Reading a nanobody interface on a DUF1652 protein

The target is a DUF1652 domain-containing protein from the Pseudomonas syringae group, and the sequence shown may be just one domain of it. Its site combines a strand, which offers backbone hydrogen bonds, with a methionine-rich helical surface.

Target sequence: MYSKPDLQRVLETAFLPSRCECVIAGETFSVKLFNPESGDIELYVTGMPLSDLASSRSIAHLVLSLREQRDLMAKMELSMRRLA

Starting nanobody: EVQLLESGGGLVQAGDSLRLSCAASGRRSVIPTWGWFRQAPGKEREFVAAINVIGRITYYADSVKGRFTISRDNAKNTVYLQMNSLKPEDTAIYYCAATDAVSYGDPDSESVYDYWGQGTQVTVSS

Predicted structure:
């Protein structure tokens, strides 16, 4: 079982250059990704089950999923700017 | 910050349909998770439906499944609740709610949501 500091360290390096804040609370966790230049939030996800952090395999799947979600949020933000 | 404004409420007959809308204004352009709640007189506020920005509809209360449909228009930063086959039991003040997070937890908890509208009255006569 990974410790909280080890899990946080793994996640913090997984999204570079985005800065990552990971919080574990009870049986769930949250991840917040920040743009390193502007400090704006790129993605904020909550309520994820701790089972996603139980193994290297599950962590790898989580990281890929969160990167995909970050990219989708960026595309949606750009689309809204064009229509505004 | 984010301000939510509901519209579309009214008085209708049982069996009728209504569509509720809720628009967000403020600095944030994309709302990651929307929810609808309702409160009937003398009852606790209860969950109706939720939708997140990335996925399909994630949850409906059992009492509304098959009759209500939540949808969103990200370009207008607006969420909708299409209410079909309305019953007198659906009479309530309907609140839209929003959060800055994509919520994968149980979205039927009020504590998930940071922003709330003032509510719109829906009255269904028998």
């Amino acid at each position: 079982m990974y410790s909280k500091p080890d899990l946080q360290r793994v996640l913090e390096t997984a999204f570079l250059p985005s800065r990552c804040e990971c919080v574990i609370a009870g049986e769930t966790f949250s991840v917040k990704l920040f743009n390193p230049e502007s400090g704006d939030i790129e993605l904020y996800v909550t309520g994820m089950p701790l089972s996603d952090l139980a193994s290297s395999r599950s962590i790898a799947h989580l990281v890929l999923s969160l990167r995909e979600q970050r990219d989708l949020m960026a595309k949606m933000e750009l689309s809204m700017r064009r229509l505004a | 910050e984010v301000q939510l404004l509901e519209s579309g409420g009214g008085l209708v007959q049982a069996g009728d349909s209504l569509r509720l809308s809720c628009a967000a204004s403020g600095r944030r352009s994309v709302i990651p998770t929307w929810g609808w709640f309702r409160q009937a007189p003398g009852k606790e506020r209860e969950f109706v439906a939720a939708i997140n920005v990335i996925g399909r509809i994630t949850y409906y209360a059992d009492s509304v499944k098959g009759r209500f449909t939540i949808s969103r228009d990200n370009a207008k930063n607006t969420v909708y609740l299409q209410m079909n086959s309305l019953k007198p039991e659906d009479t309530a003040i309907y609140y839209c709610a929003a959060t800055d997070a994509v919520s994968y937890g149980d979205p039927d908890s009020e504590s998930v949501y940071d922003y709330w509208g003032q509510g719109t009255q829906v009255t269904v006569s028998s």

Numbering is sequential along each chain rather than by an antibody scheme, and residues belong to the nanobody unless marked as the target's. All structures and outcomes here are computed, not measured. Each candidate is compared with the parent sequence, meaning the best design up to that point.

Initially, CDR3 residues Ala101, Val102 and Tyr104 lie along target residues Tyr44 to Thr46. On the helical surface, Val30 of CDR1 and framework Asn77 meet target Met80, while in CDR2 Val53 meets target Met73 and Met76, and Ile54 meets target Gln69 and Leu72.

The first candidate combines Asp100Ser and Ser103Asn in CDR3, where Asp100 grazes target Tyr44 and Ser103 grazes target Thr46. Versus the parent sequence, it is predicted to be the weaker binder. No reliable bound arrangement emerges. Both positions flank the strand pairing and may help shape it, but their effects cannot be separated.

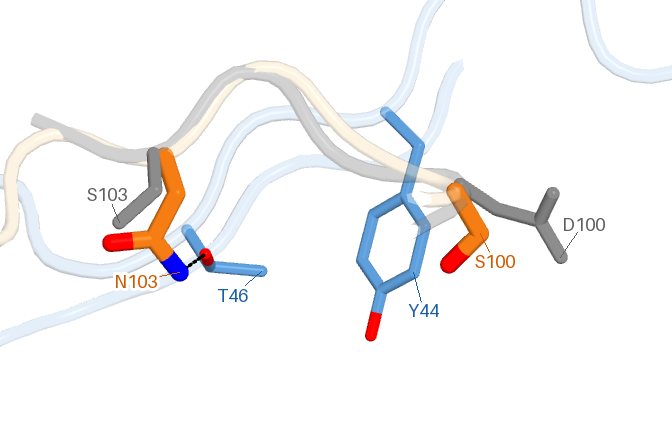
Asp100Ser and Ser103Asn beside target Tyr44 and Thr46, with old side chains gray, new ones orange and target residues blue. The close-ups each come from a single predicted structure, whose polar contacts are dashed; the text counts only contacts that most of the models share.

Thr99Ser removes a methyl group from a CDR3 residue with no lasting target contact. The variant is expected to associate about as readily as the parent sequence, which stays. Serine makes no lasting contact either, so the methyl seems dispensable.

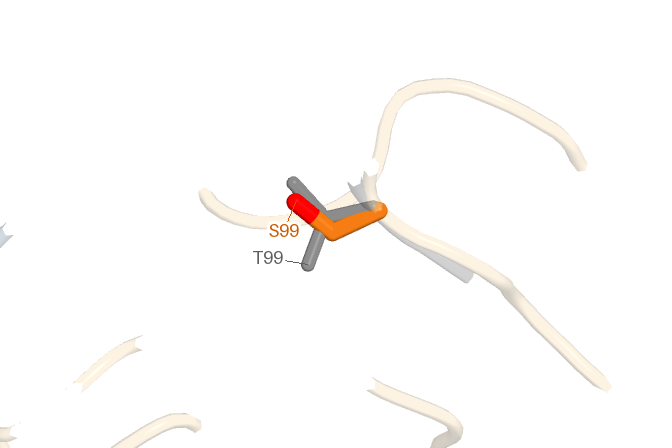
Thr99Ser, with no target residue near enough to draw.

Consider Val102Glu, at a CDR3 residue whose backbone hydrogen-bonds to the backbone of target Tyr44 and Thr46. It is predicted to worsen binding greatly, and the model finds no dependable placement. Valine favors an extended strand, whereas glutamate favors it less and may bring a charge where water is scarce.

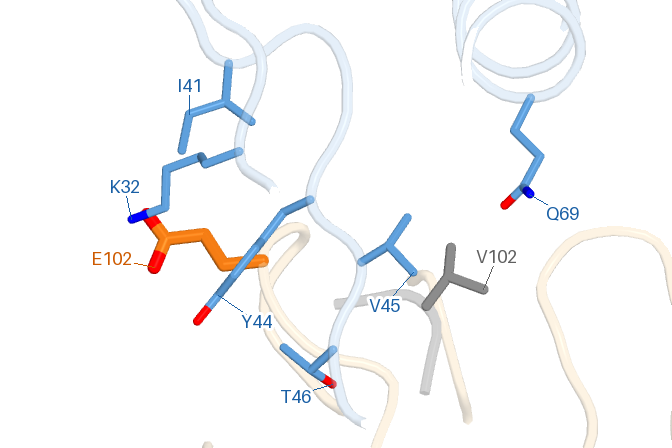
Val102Glu overlaid on the parent's pose, near target Tyr44, Val45, Thr46 and Gln69.

Thr99Ser returns alongside Pro107Leu, both at CDR3 positions without steady target contact. The pair is predicted to leave the nanobody far better able to bind, and it becomes the parent sequence. Neither new residue engages the target, but Val30 gains a backbone hydrogen bond to target Glu77, and Ser103 gains a hydrogen bond to target Thr46. Since Thr99Ser alone changes little, Pro107Leu is the likely driver, perhaps because removing proline's rigid ring lets the loop settle differently.

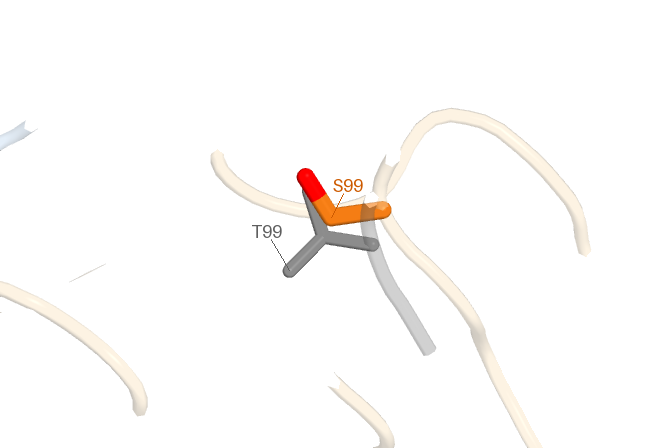
Thr99Ser, with no target residue in drawing range.

Tyr104Gln replaces a CDR3 residue that packs against target Val45 and Gln69, hydrogen-bonds to that Gln69, and pairs its backbone with target Thr46. Against the parent sequence, the model rates it the weaker binder. Glutamine keeps the pairing and lies along target Val45 to Met48, but loses target Gln69, and the Ser103 hydrogen bond also goes. A flexible amide probably fills this space less well than a broad ring.

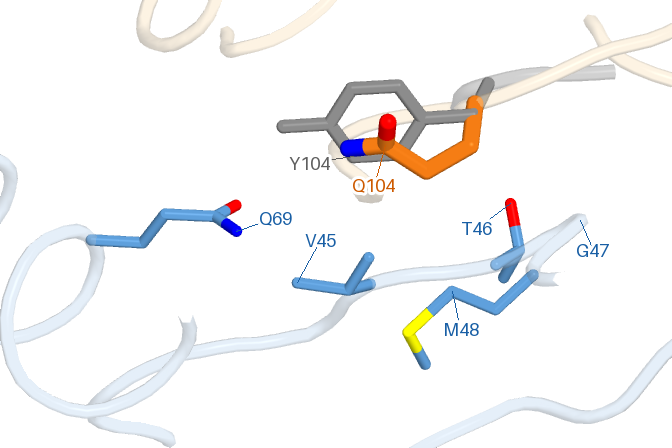
Tyr104Gln among target Val45, Thr46, Gly47, Met48 and Gln69.

Ile31Val in CDR1 comes with Ser111Glu in CDR3, and neither original residue holds a contact with the target. This candidate is expected to associate more readily, and both mutations enter the parent sequence. The new side chains also stay off the target, while framework Asn74 now rests against target Met76. The effect appears indirect and cannot be assigned to either mutation.

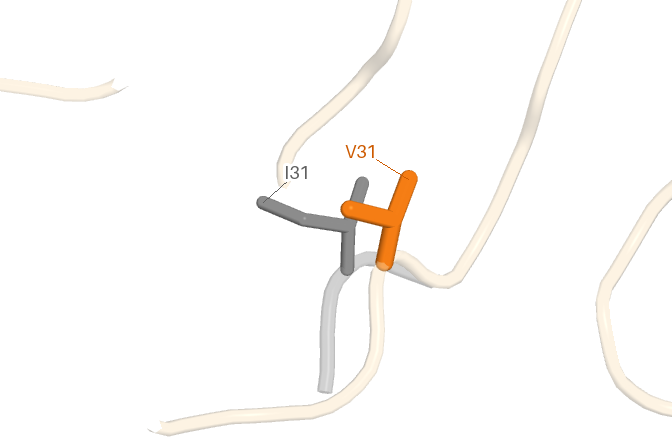
Ile31Val, with no target residue close by.

Take Val30Glu with Ala101Trp. Val30 packs against target Met76, Glu77 and Met80 and has its backbone bond to that Glu77, while Ala101 sits against target Tyr44 and Thr46. Together the mutations are predicted to worsen binding severely, leaving no trustworthy pose. Either could be responsible: glutamate brings negative charge to methionines and another glutamate, and tryptophan may be too large for alanine's place.

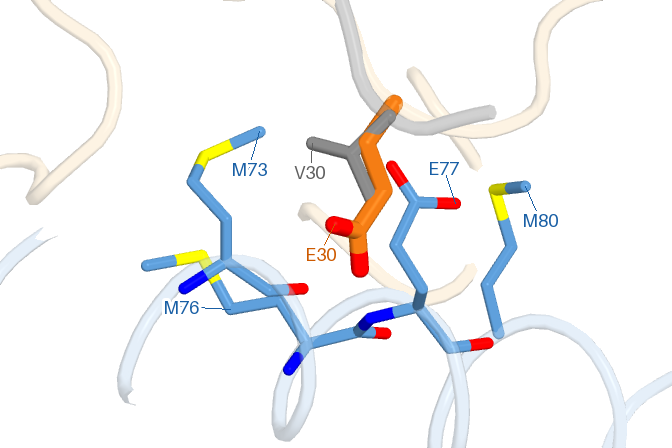
Val30Glu overlaid on the parent's pose, facing target Met73, Met76, Glu77 and Met80.

Ile57Lys puts a positive charge at a CDR2 position with no steady target contact. It is modelled as leaving the nanobody less able to bind. Lysine makes no lasting contact, and Asn74 leaves target Met76. The branched isoleucine may support the loop's shape, though the contacts do not establish this.

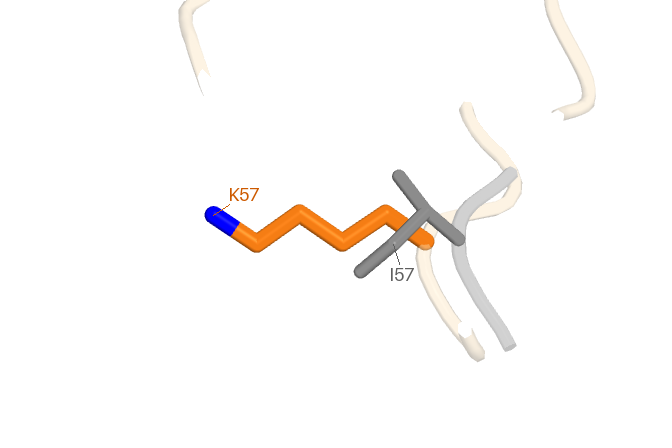
Ile57Lys, with no target residue near enough to show.

Tyr104Gln is now tried in the updated parent sequence, where tyrosine still touches target Val45 and Gln69 and pairs with target Thr46. By comparison, the variant is predicted to be a much weaker binder. Glutamine touches target Val45 and Met48 and this time keeps both the pairing and the hydrogen bond to target Gln69, although Asn74 loses its contact. Preserving the hydrogen bonds is apparently not enough to replace the ring.

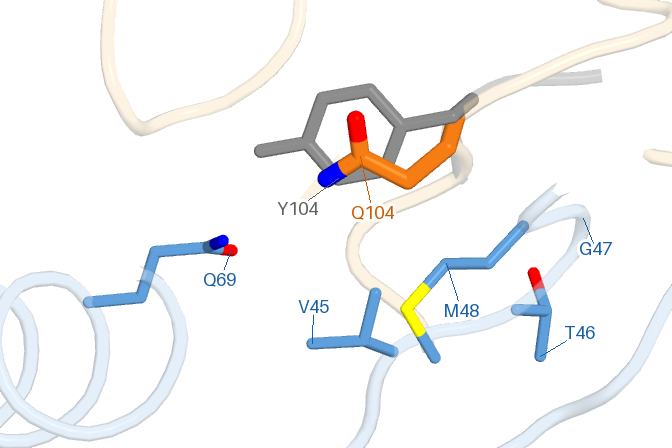
Tyr104Gln beside target Val45, Thr46, Gly47, Met48 and Gln69.

Arg28Lys in CDR1 is paired with Ala101Ser. Arg28 only brushes target Glu77 and Met80, and Ala101 packs against target Tyr44 and Thr46. The candidate is expected to associate about as readily as the parent sequence, which is retained. Lysine brushes the same residues, and serine keeps alanine's packing while adding a hydrogen bond to target Thr46. That bond may only repay the cost of stripping water from the hydroxyl.

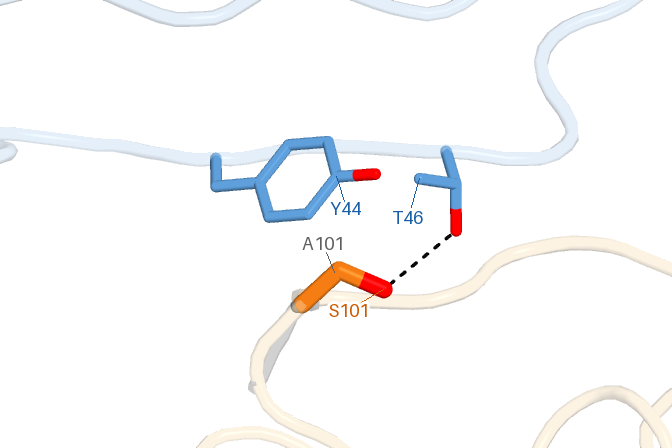
Ala101Ser against target Tyr44 and Thr46.

Consider Tyr104Thr, which shortens the side chain spanning target Val45 and Gln69. It is predicted to worsen binding sharply. Threonine keeps the pairing and hydrogen-bonds to the backbone of target Thr46 and Gly47, but no longer touches target Val45 or Gln69. Ala101 also loses target Thr46, and Asn74 loses target Met76. Local polar bonds seem a poor exchange for tyrosine's surface and reach.

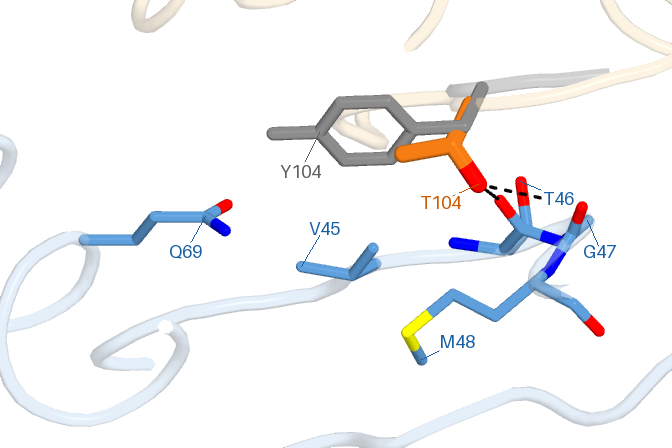
Tyr104Thr with target Val45, Thr46, Gly47, Met48 and Gln69.

Gly105Phe adds a ring to CDR3 where glycine lightly touches target Thr46 and Gly47. It is predicted to leave the nanobody far less able to bind, and no convincing complex forms. The loop may need glycine's backbone freedom here, or there may be little room for a side chain.

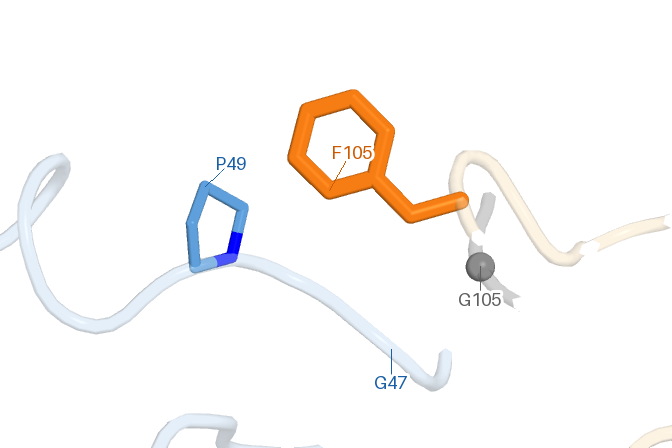
Gly105Phe near target Gly47 and Pro49.

Gly55Arg changes a CDR2 residue with no steady target contact. Versus the parent sequence, it is computed to be the stronger binder, and it is carried forward. Arginine forms no lasting contact itself, but Val30 gains target Met73, and Tyr104 gains target Gly47 and Met48. Meanwhile the Asn74 contact and the Ser103 hydrogen bond disappear, so neither seems essential. A small shift in how the nanobody sits could explain the gain.

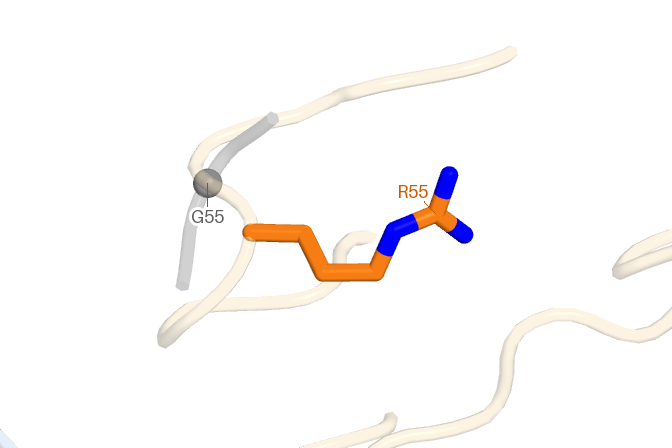
Gly55Arg, with no target residue within drawing distance.

Ala101Thr and Gly105Tyr enlarge the alanine against target Tyr44 and Thr46 and the glycine skimming target Thr46 and Gly47. This candidate is expected to associate far less readily than the parent sequence. Threonine keeps alanine's contacts, and tyrosine packs against target Thr46 and Gly47, so added contact need not help. The earlier phenylalanine result casts suspicion on position 105, but threonine may contribute.

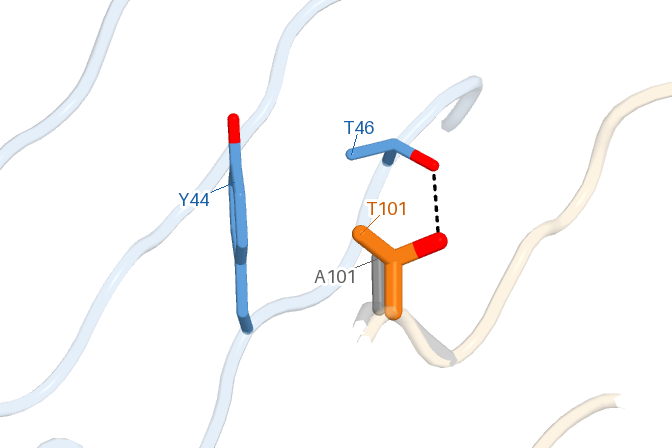
Ala101Thr beside target Tyr44 and Thr46.

Now take Ser103Gly, at a residue that only grazes target Thr46. It is predicted to worsen binding greatly. Glycine grazes the same residue, so contacts do not explain the loss. Its flexibility may loosen the stretch between Val102 and Tyr104 that pairs with the target strand.

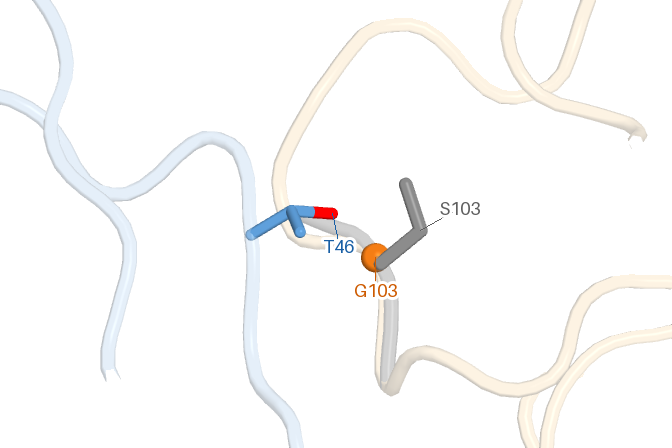
Ser103Gly next to target Thr46.

Arg28Ser is combined with Tyr104Thr. Here Arg28 brushes target Asp40, Met80 and Arg81, while Tyr104 packs against target Val45, Gly47 and Met48, bonds to target Gln69 and pairs with target Thr46. The variant is modelled as far less able to bind. Serine brushes only target Met80. Threonine keeps the pairing, touches target Met48 and bonds to the target backbone from Thr46 to Met48, but loses target Val45 and Gln69. This echoes Tyr104Thr alone, though Arg28Ser may share the cost.

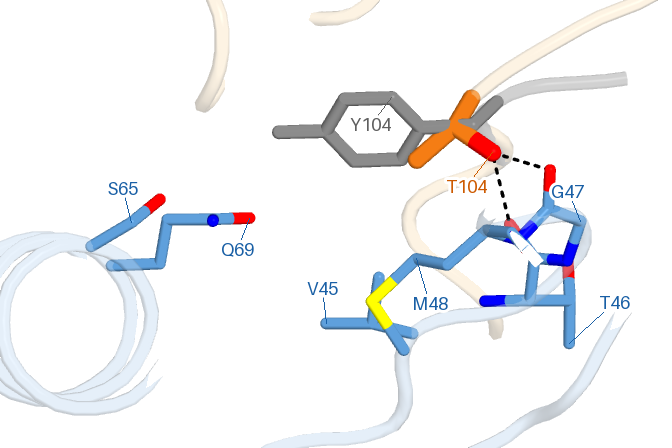
Tyr104Thr among target Val45, Thr46, Gly47, Met48, Ser65 and Gln69.

The best design overall carries Ile31Val, Gly55Arg, Thr99Ser, Pro107Leu and Ser111Glu. It is predicted to bind far better than the starting nanobody, with a confidently modelled interface, yet none of these residues steadily touches the target.

Final nanobody: EVQLLESGGGLVQAGDSLRLSCAASGRRSVVPTWGWFRQAPGKEREFVAAINVIRRITYYADSVKGRFTISRDNAKNTVYLQMNSLKPEDTAIYYCAASDAVSYGDLDSEEVYDYWGQGTQVTVSS

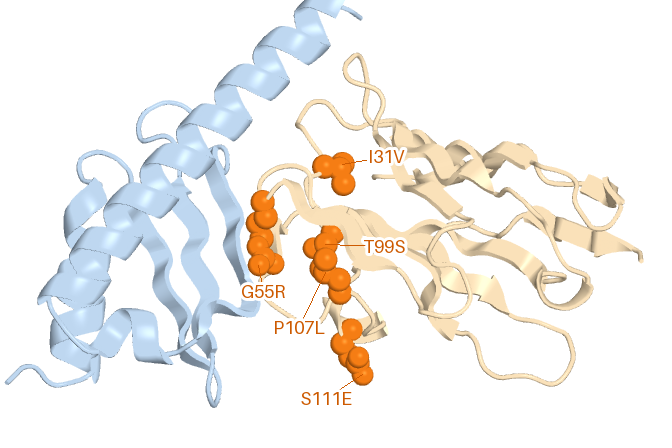
The whole final complex, with the target pale blue, the nanobody pale orange and the side chains changed from the start as orange spheres.

Against this target, the predictions favor a CDR3 that pairs its backbone with target Tyr44 and Thr46. That stretch suits a small residue at 101, valine at 102, serine at 103 and glycine at 105. Position 104 favors tyrosine, whose ring covers target Val45, Gly47 and Met48 while the residue bonds to target Gln69.

On the helical surface, the predictions point to nonpolar side chains, with Val30 against the target's methionines, Val53 on target Met76, and Ile54 on target Gln69, Leu72 and Met73, although none is varied alone. Framework Arg72, Ala75 and Asn77 add packing on target Met76, Leu83 and Met80, respectively.

The predictions disfavor glutamate at 102, glycine at 103, smaller polar residues at 104, an aromatic ring at 105 and lysine at 57. Charge at 30 and bulk at 101 are suspect, but are tested only alongside other mutations. The favored approach is to preserve the contacting residues and vary the loop positions around them.